Client: How does an antibody grip a site made largely of small, polar and charged residues, with little hydrophobic surface to bury? My target is a helix-turn-helix domain-containing protein from Burkholderiales, and my binder is an Fv.

Target: MNPLEAAISAIGGVGKLAEAIGVGQSAVSNWRARGTTPDAAYCVAIERATSGAVSRRDLRPDDWHLIWPELTASTKSEVA

Starting design: VH: QVQLVQSGAEVKKPGASVKVSCKASGYTFTKYLMHWVRQAPGQGLEWMGEIDPKNGDTNYNEKFKSRVTMTRDTSTSTVYMELSSLRSEDTAVYYCARASDDDELALWGQGTTVTVSS VL: DIQMTQSPSSLSASVGDRVTITCRASQGIYNVLAWYQQKPGKAPKLLIYSASSLQTGVPSRFSGSGSGTDFTFTISSLQPEDIATYYCQQEKSFPYTFGQGTKLEIK

Computed backbone of the complex, before any changes:
């Protein structure tokens, strides 16, 4: 499933997602209609709004590790 | 009473411009996108574009992009669609229609007939 | 542009009949599809959104199904007031597009 569509569905619509993350409805509809990836800050906001059902890694699968390198190392010292 | 009320019918000559208004009432004007859809006599529906009343951002159907301008006035809760360089094939009913969270175009204006005659 | 092709273009049926209209998208649109009813001289009225969700106040004899490219709109038992033209629309990609319409008549 497309992660943006999953987020839209989880919140209950384009306008409701927009309200939940503090943008105009056009921002969410443009991401959908242009096939563009939300900016990093909005990916975090979408993750929070969906209570983690759609994560920032889901939304940016190709570059999340470059934007949030701390997430790649989060389990590094768990066993040590 | 949530509603969209459009301006009255227009008769124009080829080459002129027309500006149709759509006044919203009964809801938070800036919350939802406003679309414009037209219908030529005996024909189907054609999406012209949309405007976000919150910030004025627009998306136009490429077919109309060089001739259409959509604007809004938040103080009067009104959106406008202006179509320039009118041709006879622009004769149509022009509708404004509001998007919403849980439906696509659930709220429609009554339509504005624009007749372009030589 | 995503083309929306409705089938049939027109249809005659009797009161009480089950009526089915199909809509095919030229590309995948997930479930981002709506169905509208338009009576002569009136603005379109939204019946179904997100392919299968019934708009508030719409009678339960109307339903929709499908995802991806193939969508179906059904009237389970045709009523006289259902005489209209029906349109599908996608809002997955710009420009948003409507099907050509299906004119429904009573025999």
């Amino acid at each position: 499933m497309n992660p943006l569509e999953a987020a839209i569905s989880a919140i209950g619509g384009v306008g409701k997602l927009a309200e939940a993350i503090g943008v105009g409805q056009s921002a969410v509809s443009n991401w959908r209609a242009r096939g563009t990836t939300p900016d990093a800050a909005y990916c975090v906001a979408i993750e929070r709004a969906t209570s983690g059902a759609v994560s920032r890694r889901d939304l940016r699968p190709d570059d999340w590790h470059l934007i949030w390198p701390e997430l790649t190392a989060s389990t590094k010292s768990e066993v040590a | 009473q949530v509603q969209l009320v459009q301006s009255g019918a227009e008769v124009k000559k080829p080459g002129a411009s027309v500006k149709v208004s759509c006044k919203a009432s009964g809801y938070t004007f800036t919350k939802y996108l406003m679309h414009w859809v037209r219908q030529a006599p005996g024909q189907g529906l054609e999406w012209m574009g949309e405007i976000d009343p919150k910030n004025g951002d627009t998306n136009y159907n490429e077919k109309f992009k060089s001739r259409v301008t959509m604007t809004r006035d938040t103080s009067t809760s009104t959106v406008y669609m202006e179509l320039s360089s009118l041709r006879s094939e622009d004769t149509a009913v022009y509708y404004c229609a509001r998007a919403s969270d849980d439906d696509e175009l659930a709220l429609w204006g009554q339509g504005t007939t624009v007749t372009v005659s030589s | 542009d995503i083309q929306m092709t409705q089938s049939p273009s027109s249809l005659s049926a009797s009161v009480g009949d089950r009526v089915t209209i199909t809509c095919r998208a030229s590309q995948g649109i997930y479930n981002v599809l709506a169905w509208y009813q338009q009576k002569p001289g009136k603005a379109p009225k939204l019946l179904i959104y997100s392919a299968s969700s019934l708009q508030t106040g719409v009678p339960s004899r109307f339903s929709g199904s499908g995802s991806g490219t193939d969508f179906t709109f059904t009237i389970s038992s045709l009523q006289p007031e259902d005489i209209a033209t029906y349109y599908c629309q996608q809002e997955k990609s710009f420009p948003y597009t409507f099907g050509q319409g299906t004119k429904l008549e009573i025999k």

Consultant: It has to place hydrogen bonds well and pack against what carbon there is. All structures and binding outcomes here are computed, not measured. HC and LC mark the binder's heavy and light chains, each numbered sequentially.

At the start, HC L33 lies against target Q25 and S26, HC D52 hydrogen-bonds to S26, HC N59 bonds to N30 and R34, and HC D101 rests on K16. LC Y30 covers target N2 and E5, LC V32 meets R32, and LC F94 and Y96 gather around A33. Each round is compared with the reference, the best design so far.

Client: What is the expected effect of HC N59Q/D101Y?

Consultant: It is expected to diminish binding greatly. The variant has no reliable pose, so its contacts are unknown. A longer amide in CDR-H2 may miss target N30 and R34, or a ring in CDR-H3 may crowd K16; the two mutations cannot be separated.

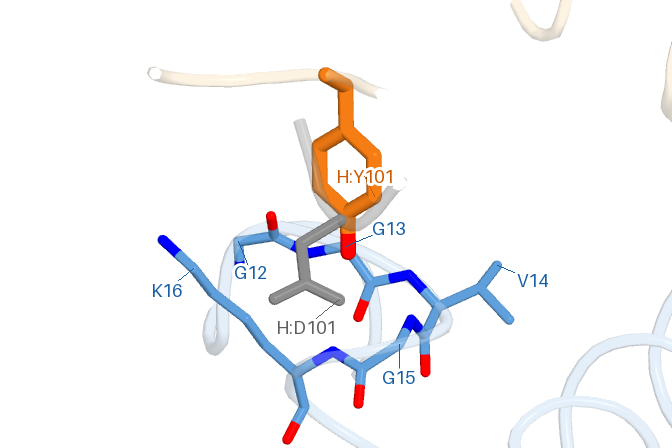
HC D101Y laid onto the earlier pose, with the old side chain gray, the new one orange and target G12 through K16 blue. Only one of the repeated predictions is pictured each time, with dashes for its possible hydrogen bonds; the text counts only contacts that most of the models share.

Client: Tag LC Y30S as better, worse or a tie.

Consultant: Worse, by prediction. This CDR-L1 tyrosine hydrogen-bonds to target N2 and lies across N2 and E5, whereas serine only bonds to E5. Salt bridges appear from HC D103 to target R32 and from LC K92 to target E5, but apparently do not make up for the ring.

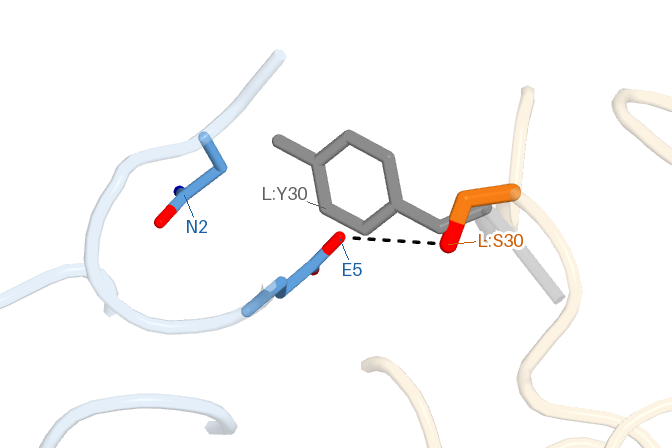
LC Y30S beside target N2 and E5.

Client: Is LC Y30N an improvement or a regression?

Consultant: A predicted regression, with no dependable pose. Asparagine can form hydrogen bonds but, like serine, lacks the broad face that tyrosine presents to target N2 and E5, which may be the shared problem.

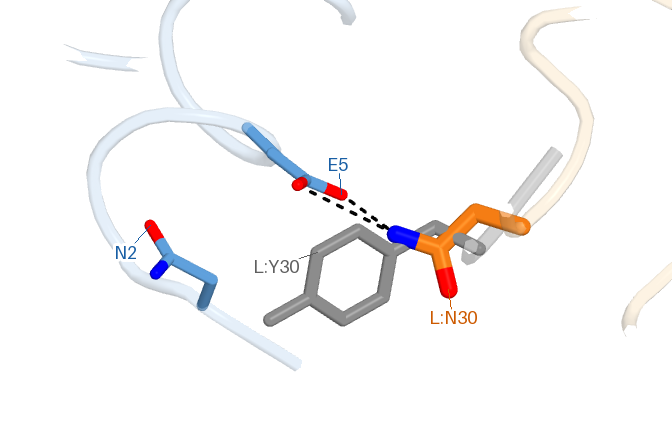
LC Y30N beside target N2 and E5.

Client: Briefly, what is the consequence of HC D52G/D102E?

Consultant: A steep predicted decline, leaving the binder's placement uncertain. Glycine removes the CDR-H2 carboxylate that bonds to target S26, while HC D102 in CDR-H3 only grazes target G12. That makes the first mutation the likelier cause, though it is not isolated.

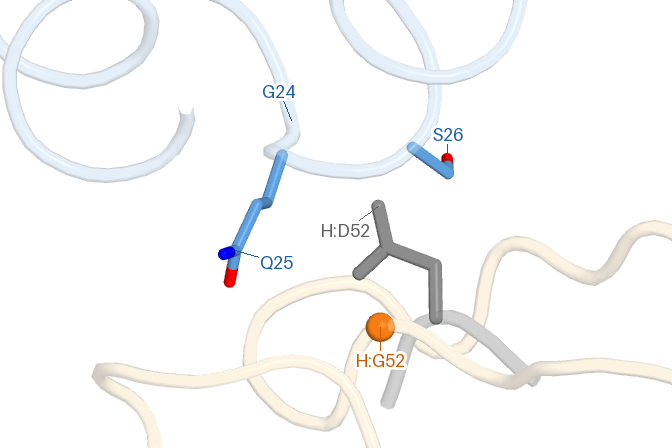
HC D52G with target G24, Q25 and S26.

Client: How do you rate HC L33Y/D57N?

Consultant: Most likely very harmful; no convincing complex is predicted. HC L33, in CDR-H1, fits against target Q25 and S26 with a backbone hydrogen bond to Q25, and tyrosine may be too large there. HC D57 also loses its charge near target S26, so either could be responsible.

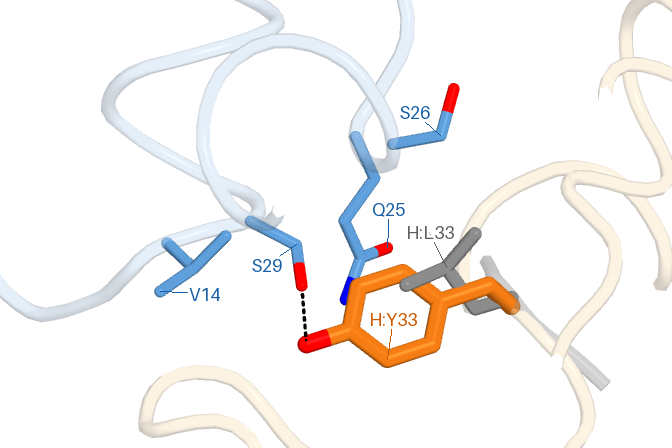
HC L33Y with target V14, Q25, S26 and S29.

Client: Imagine changing only HC D57R. How would affinity compare?

Consultant: Predicted affinity is far lower than the reference's. This CDR-H2 aspartate merely brushes target S26, and the variant has no settled pose, so contacts explain little. A long cation might be unwelcome near a target helix carrying R32 and R34.

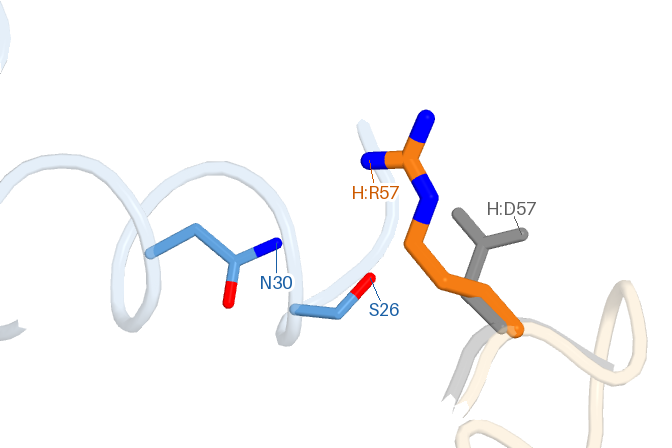
HC D57R laid onto the earlier pose, with target S26 and N30.

Client: What effect should I expect from HC Y32V/LC E91Q?

Consultant: It is expected to enhance binding, and becomes the reference. HC position 32, in CDR-H1, skims target Q25 both before and after, as LC position 91, in CDR-L3, does target R32. The pair removes a bulky ring and a charge, but these contacts do not explain the gain, and neither mutation can take sole credit.

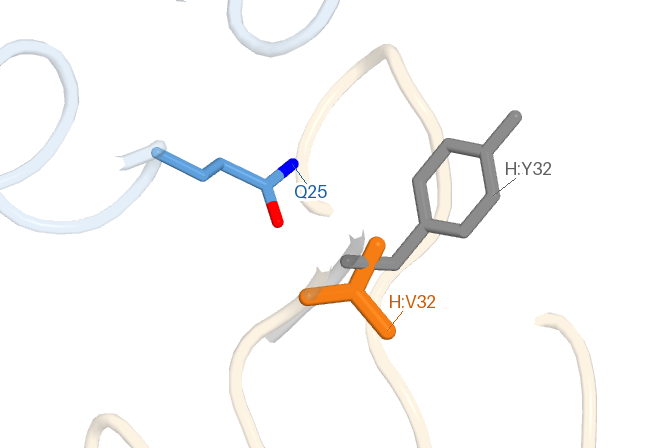
HC Y32V near target Q25.

Client: Better, worse or a tie for HC D52I?

Consultant: Far worse, as modelled. Aspartate both touches and hydrogen-bonds to target S26. The variant cannot be placed reliably, but isoleucine's branched hydrocarbon has no way to accept a bond from a serine hydroxyl, a plausible reason for the loss.

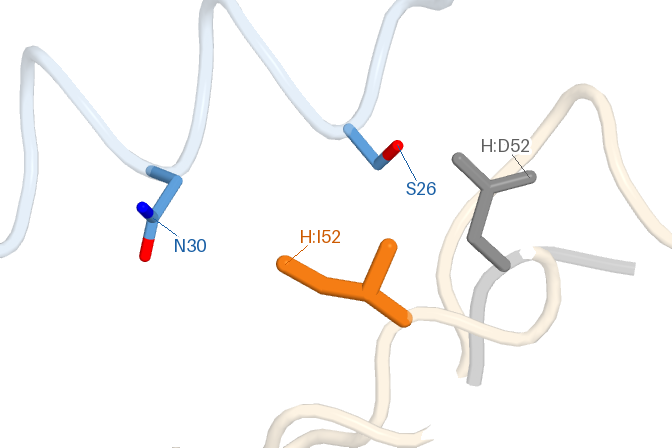
HC D52I with target S26 and N30.

Client: Does HC D101V improve on the reference or regress?

Consultant: It regresses sharply in the prediction, without a trustworthy pose. In the reference, this residue's backbone bonds to the backbone of target V14 and G15. Valine keeps those atoms, so its branching or the missing charge may instead disturb the loop.

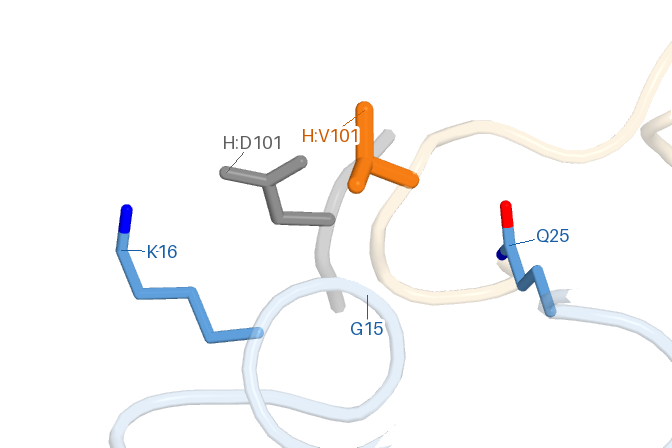
HC D101V with target G15, K16 and Q25.

Client: Sum up the consequence of HC E50Y.

Consultant: A large computed decline. The CDR-H2 glutamate hardly reaches target S29 and N30, while tyrosine presses on S29 and bonds to N30. HC D102 also gains a hydrogen bond to the target V14 backbone, and HC D103 to target Q25 and S29. These additions do not explain the result; lost charge or crowding might outweigh them.

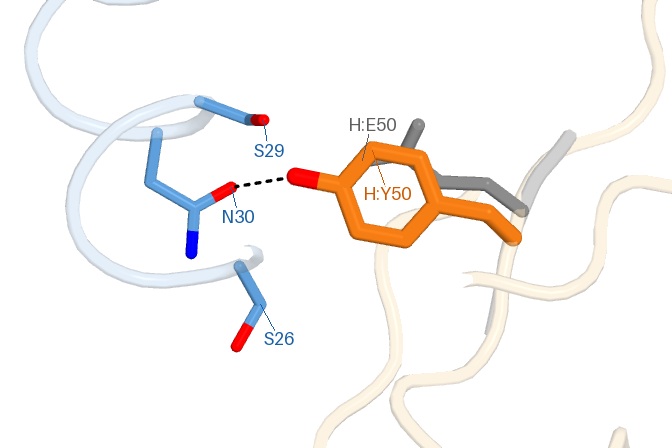
HC E50Y with target S26, S29 and N30.

Client: Your rating for HC T58A/LC Y96D?

Consultant: Very harmful, the prediction suggests, with no clear binding arrangement. LC Y96 in CDR-L3 rests on target A33, and a carboxylate is a poor partner for that methyl group. HC T58 in CDR-H2 scarcely meets target R34, though its mutation may contribute too.

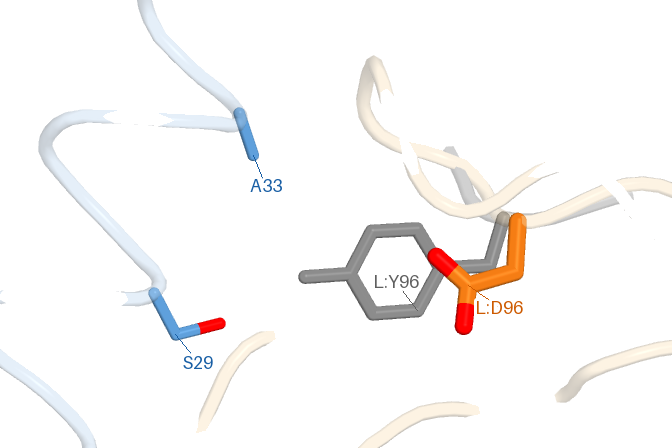
LC Y96D with target S29 and A33.

Client: Suppose the binder differs only by HC D52N/LC Q91F. Where does its affinity stand?

Consultant: Below the reference's, by prediction. Asparagine keeps the hydrogen bond to target S26 but loses the packing, and phenylalanine, like glutamine, only grazes target R32. Backbone bonds from HC L33 to target Q25 and HC D101 to target V14 disappear, while CDR-H3 forms new bonds to both. Either mutation could drive this reshuffling.

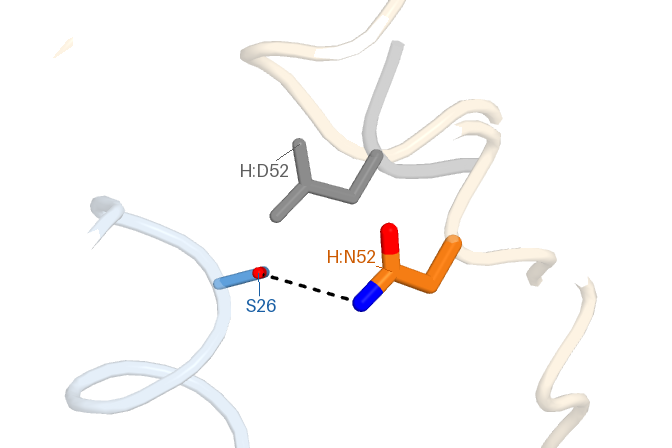
HC D52N beside target S26.

Client: In short, what should HC L105I do to binding?

Consultant: It is expected to enhance binding greatly, and is carried into the reference. Neither isomer keeps steady contact with the target from this CDR-H3 position. However, HC D101 trades its backbone bond to target V14 for one to Q25, and HC D103 now leans on target Q25 and bonds to S29. Branching nearer the backbone may reshape the loop to present those neighbors better.

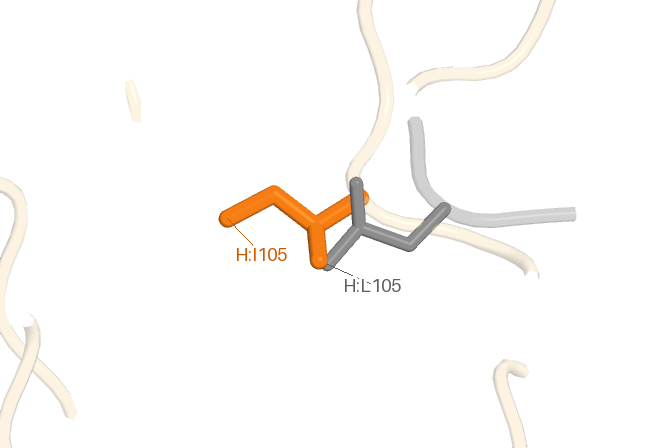
HC L105I, with no target residue near enough to draw.

Client: Which tag fits HC A99G: better, worse or tie?

Consultant: Worse, by a wide predicted margin. The CDR-H3 alanine's faint touch on target Q25 goes, and HC V32 loses the packing it now has against Q25. The methyl group may support this region, or glycine may loosen the loop.

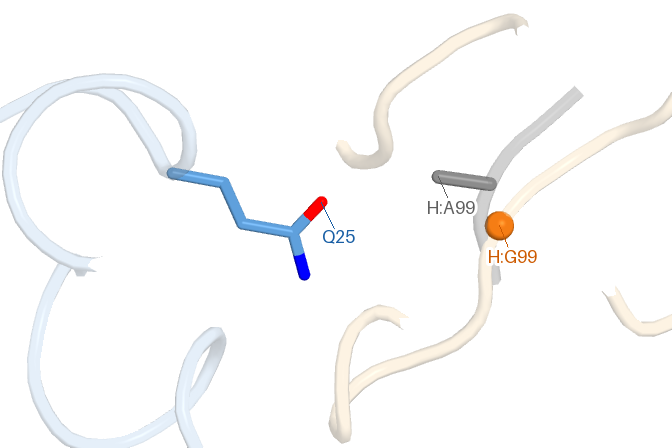
HC A99G near target Q25.

Client: On the current reference, is HC D52I an improvement or a regression?

Consultant: A modelled regression. The binder adopts a different pose, with isoleucine against target R32 and A33 in place of aspartate's bond to S26. That suggests the polar contact helps set the orientation.

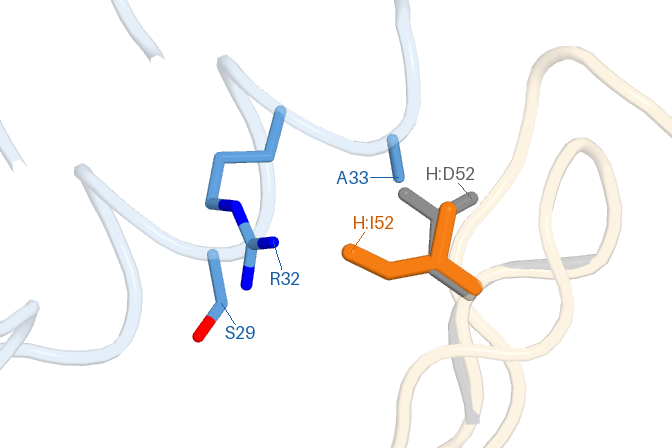
HC D52I with the old binder laid onto the new pose, showing target S29, R32 and A33.

Client: And HC D52L?

Consultant: A severe predicted decline. Leucine likewise leaves target S26 for R32 and A33 in an altered pose. Both isomers lose, which points to the missing carboxylate more than to where the chain branches.

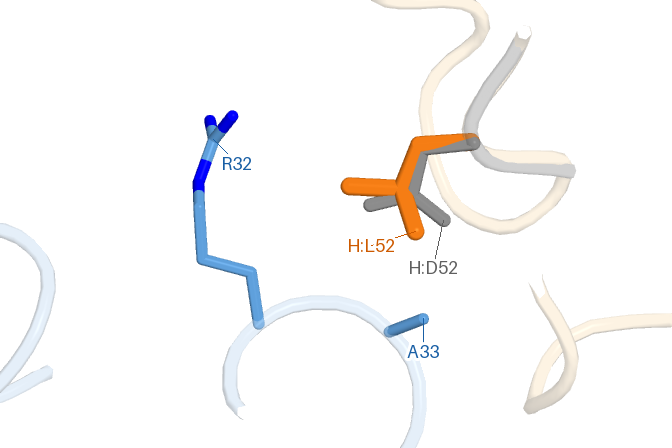
HC D52L with the old binder laid onto the new pose, showing target R32 and A33.

Client: How would you rate LC Y30H?

Consultant: Most likely harmful, going by the prediction. Tyrosine spans target N2 and E5, now without its hydrogen bond, while histidine covers only E5. Together with serine and asparagine, this suggests that the larger ring's reach matters.

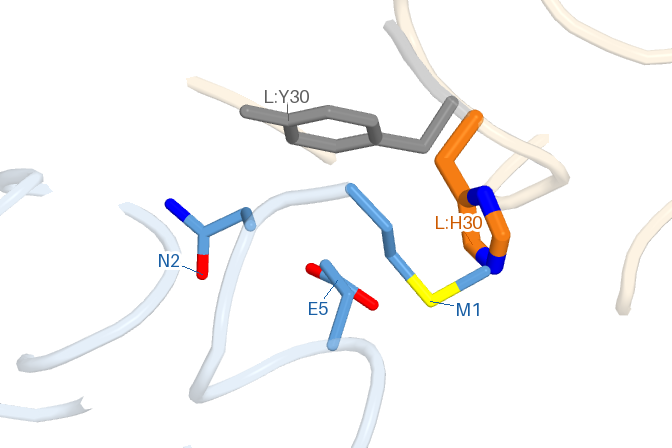
LC Y30H with target M1, N2 and E5.

Client: Which design comes out best overall?

Consultant: The one carrying HC Y32V/L105I and LC E91Q. It is predicted to bind far better than the start, with moderate confidence in the modelled interface.

Its sequence: VH: QVQLVQSGAEVKKPGASVKVSCKASGYTFTKVLMHWVRQAPGQGLEWMGEIDPKNGDTNYNEKFKSRVTMTRDTSTSTVYMELSSLRSEDTAVYYCARASDDDEIALWGQGTTVTVSS VL: DIQMTQSPSSLSASVGDRVTITCRASQGIYNVLAWYQQKPGKAPKLLIYSASSLQTGVPSRFSGSGSGTDFTFTISSLQPEDIATYYCQQQKSFPYTFGQGTKLEIK

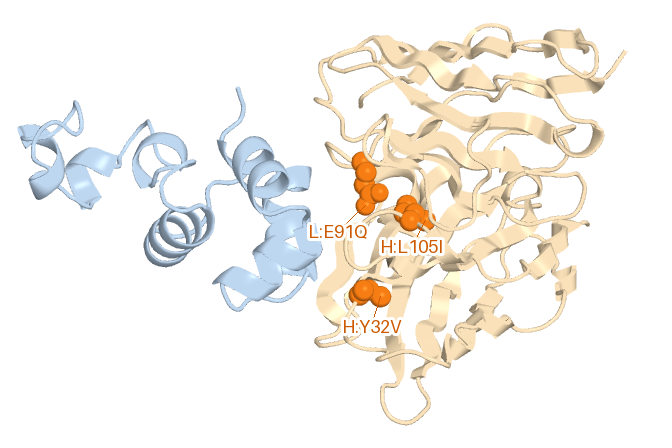
The whole final complex, with the target pale blue, the binder pale orange and the side chains changed from the start as orange spheres.

Client: So what does this target want from a binder?

Consultant: The predictions favor heavy-chain hydrogen bonds alongside light-chain packing. That means aspartate at HC 52 for target S26, a short amide at HC 59 for N30 and R34, and aliphatic HC V32 and L33 around Q25 and S26. In CDR-H3, HC S100 and D101 make backbone-mediated bonds to target Q25, D101 also bonds to G15, and HC D103 bonds to S29, apparently supported by HC A99 and I105. On the light chain, the favored design keeps tyrosine at LC 30 over target N2 and E5, LC V32 on R32, and aromatic LC F94 and Y96 around A33. Some of this rests only on contacts or paired mutations.

The predictions argue against aliphatic replacements for HC D52 or D101, smaller residues at LC 30, tyrosine at HC 50, arginine at HC 57 and glycine at HC 99. They favor keeping those heavy-chain acids and making modest changes at the edge of the interface or behind it.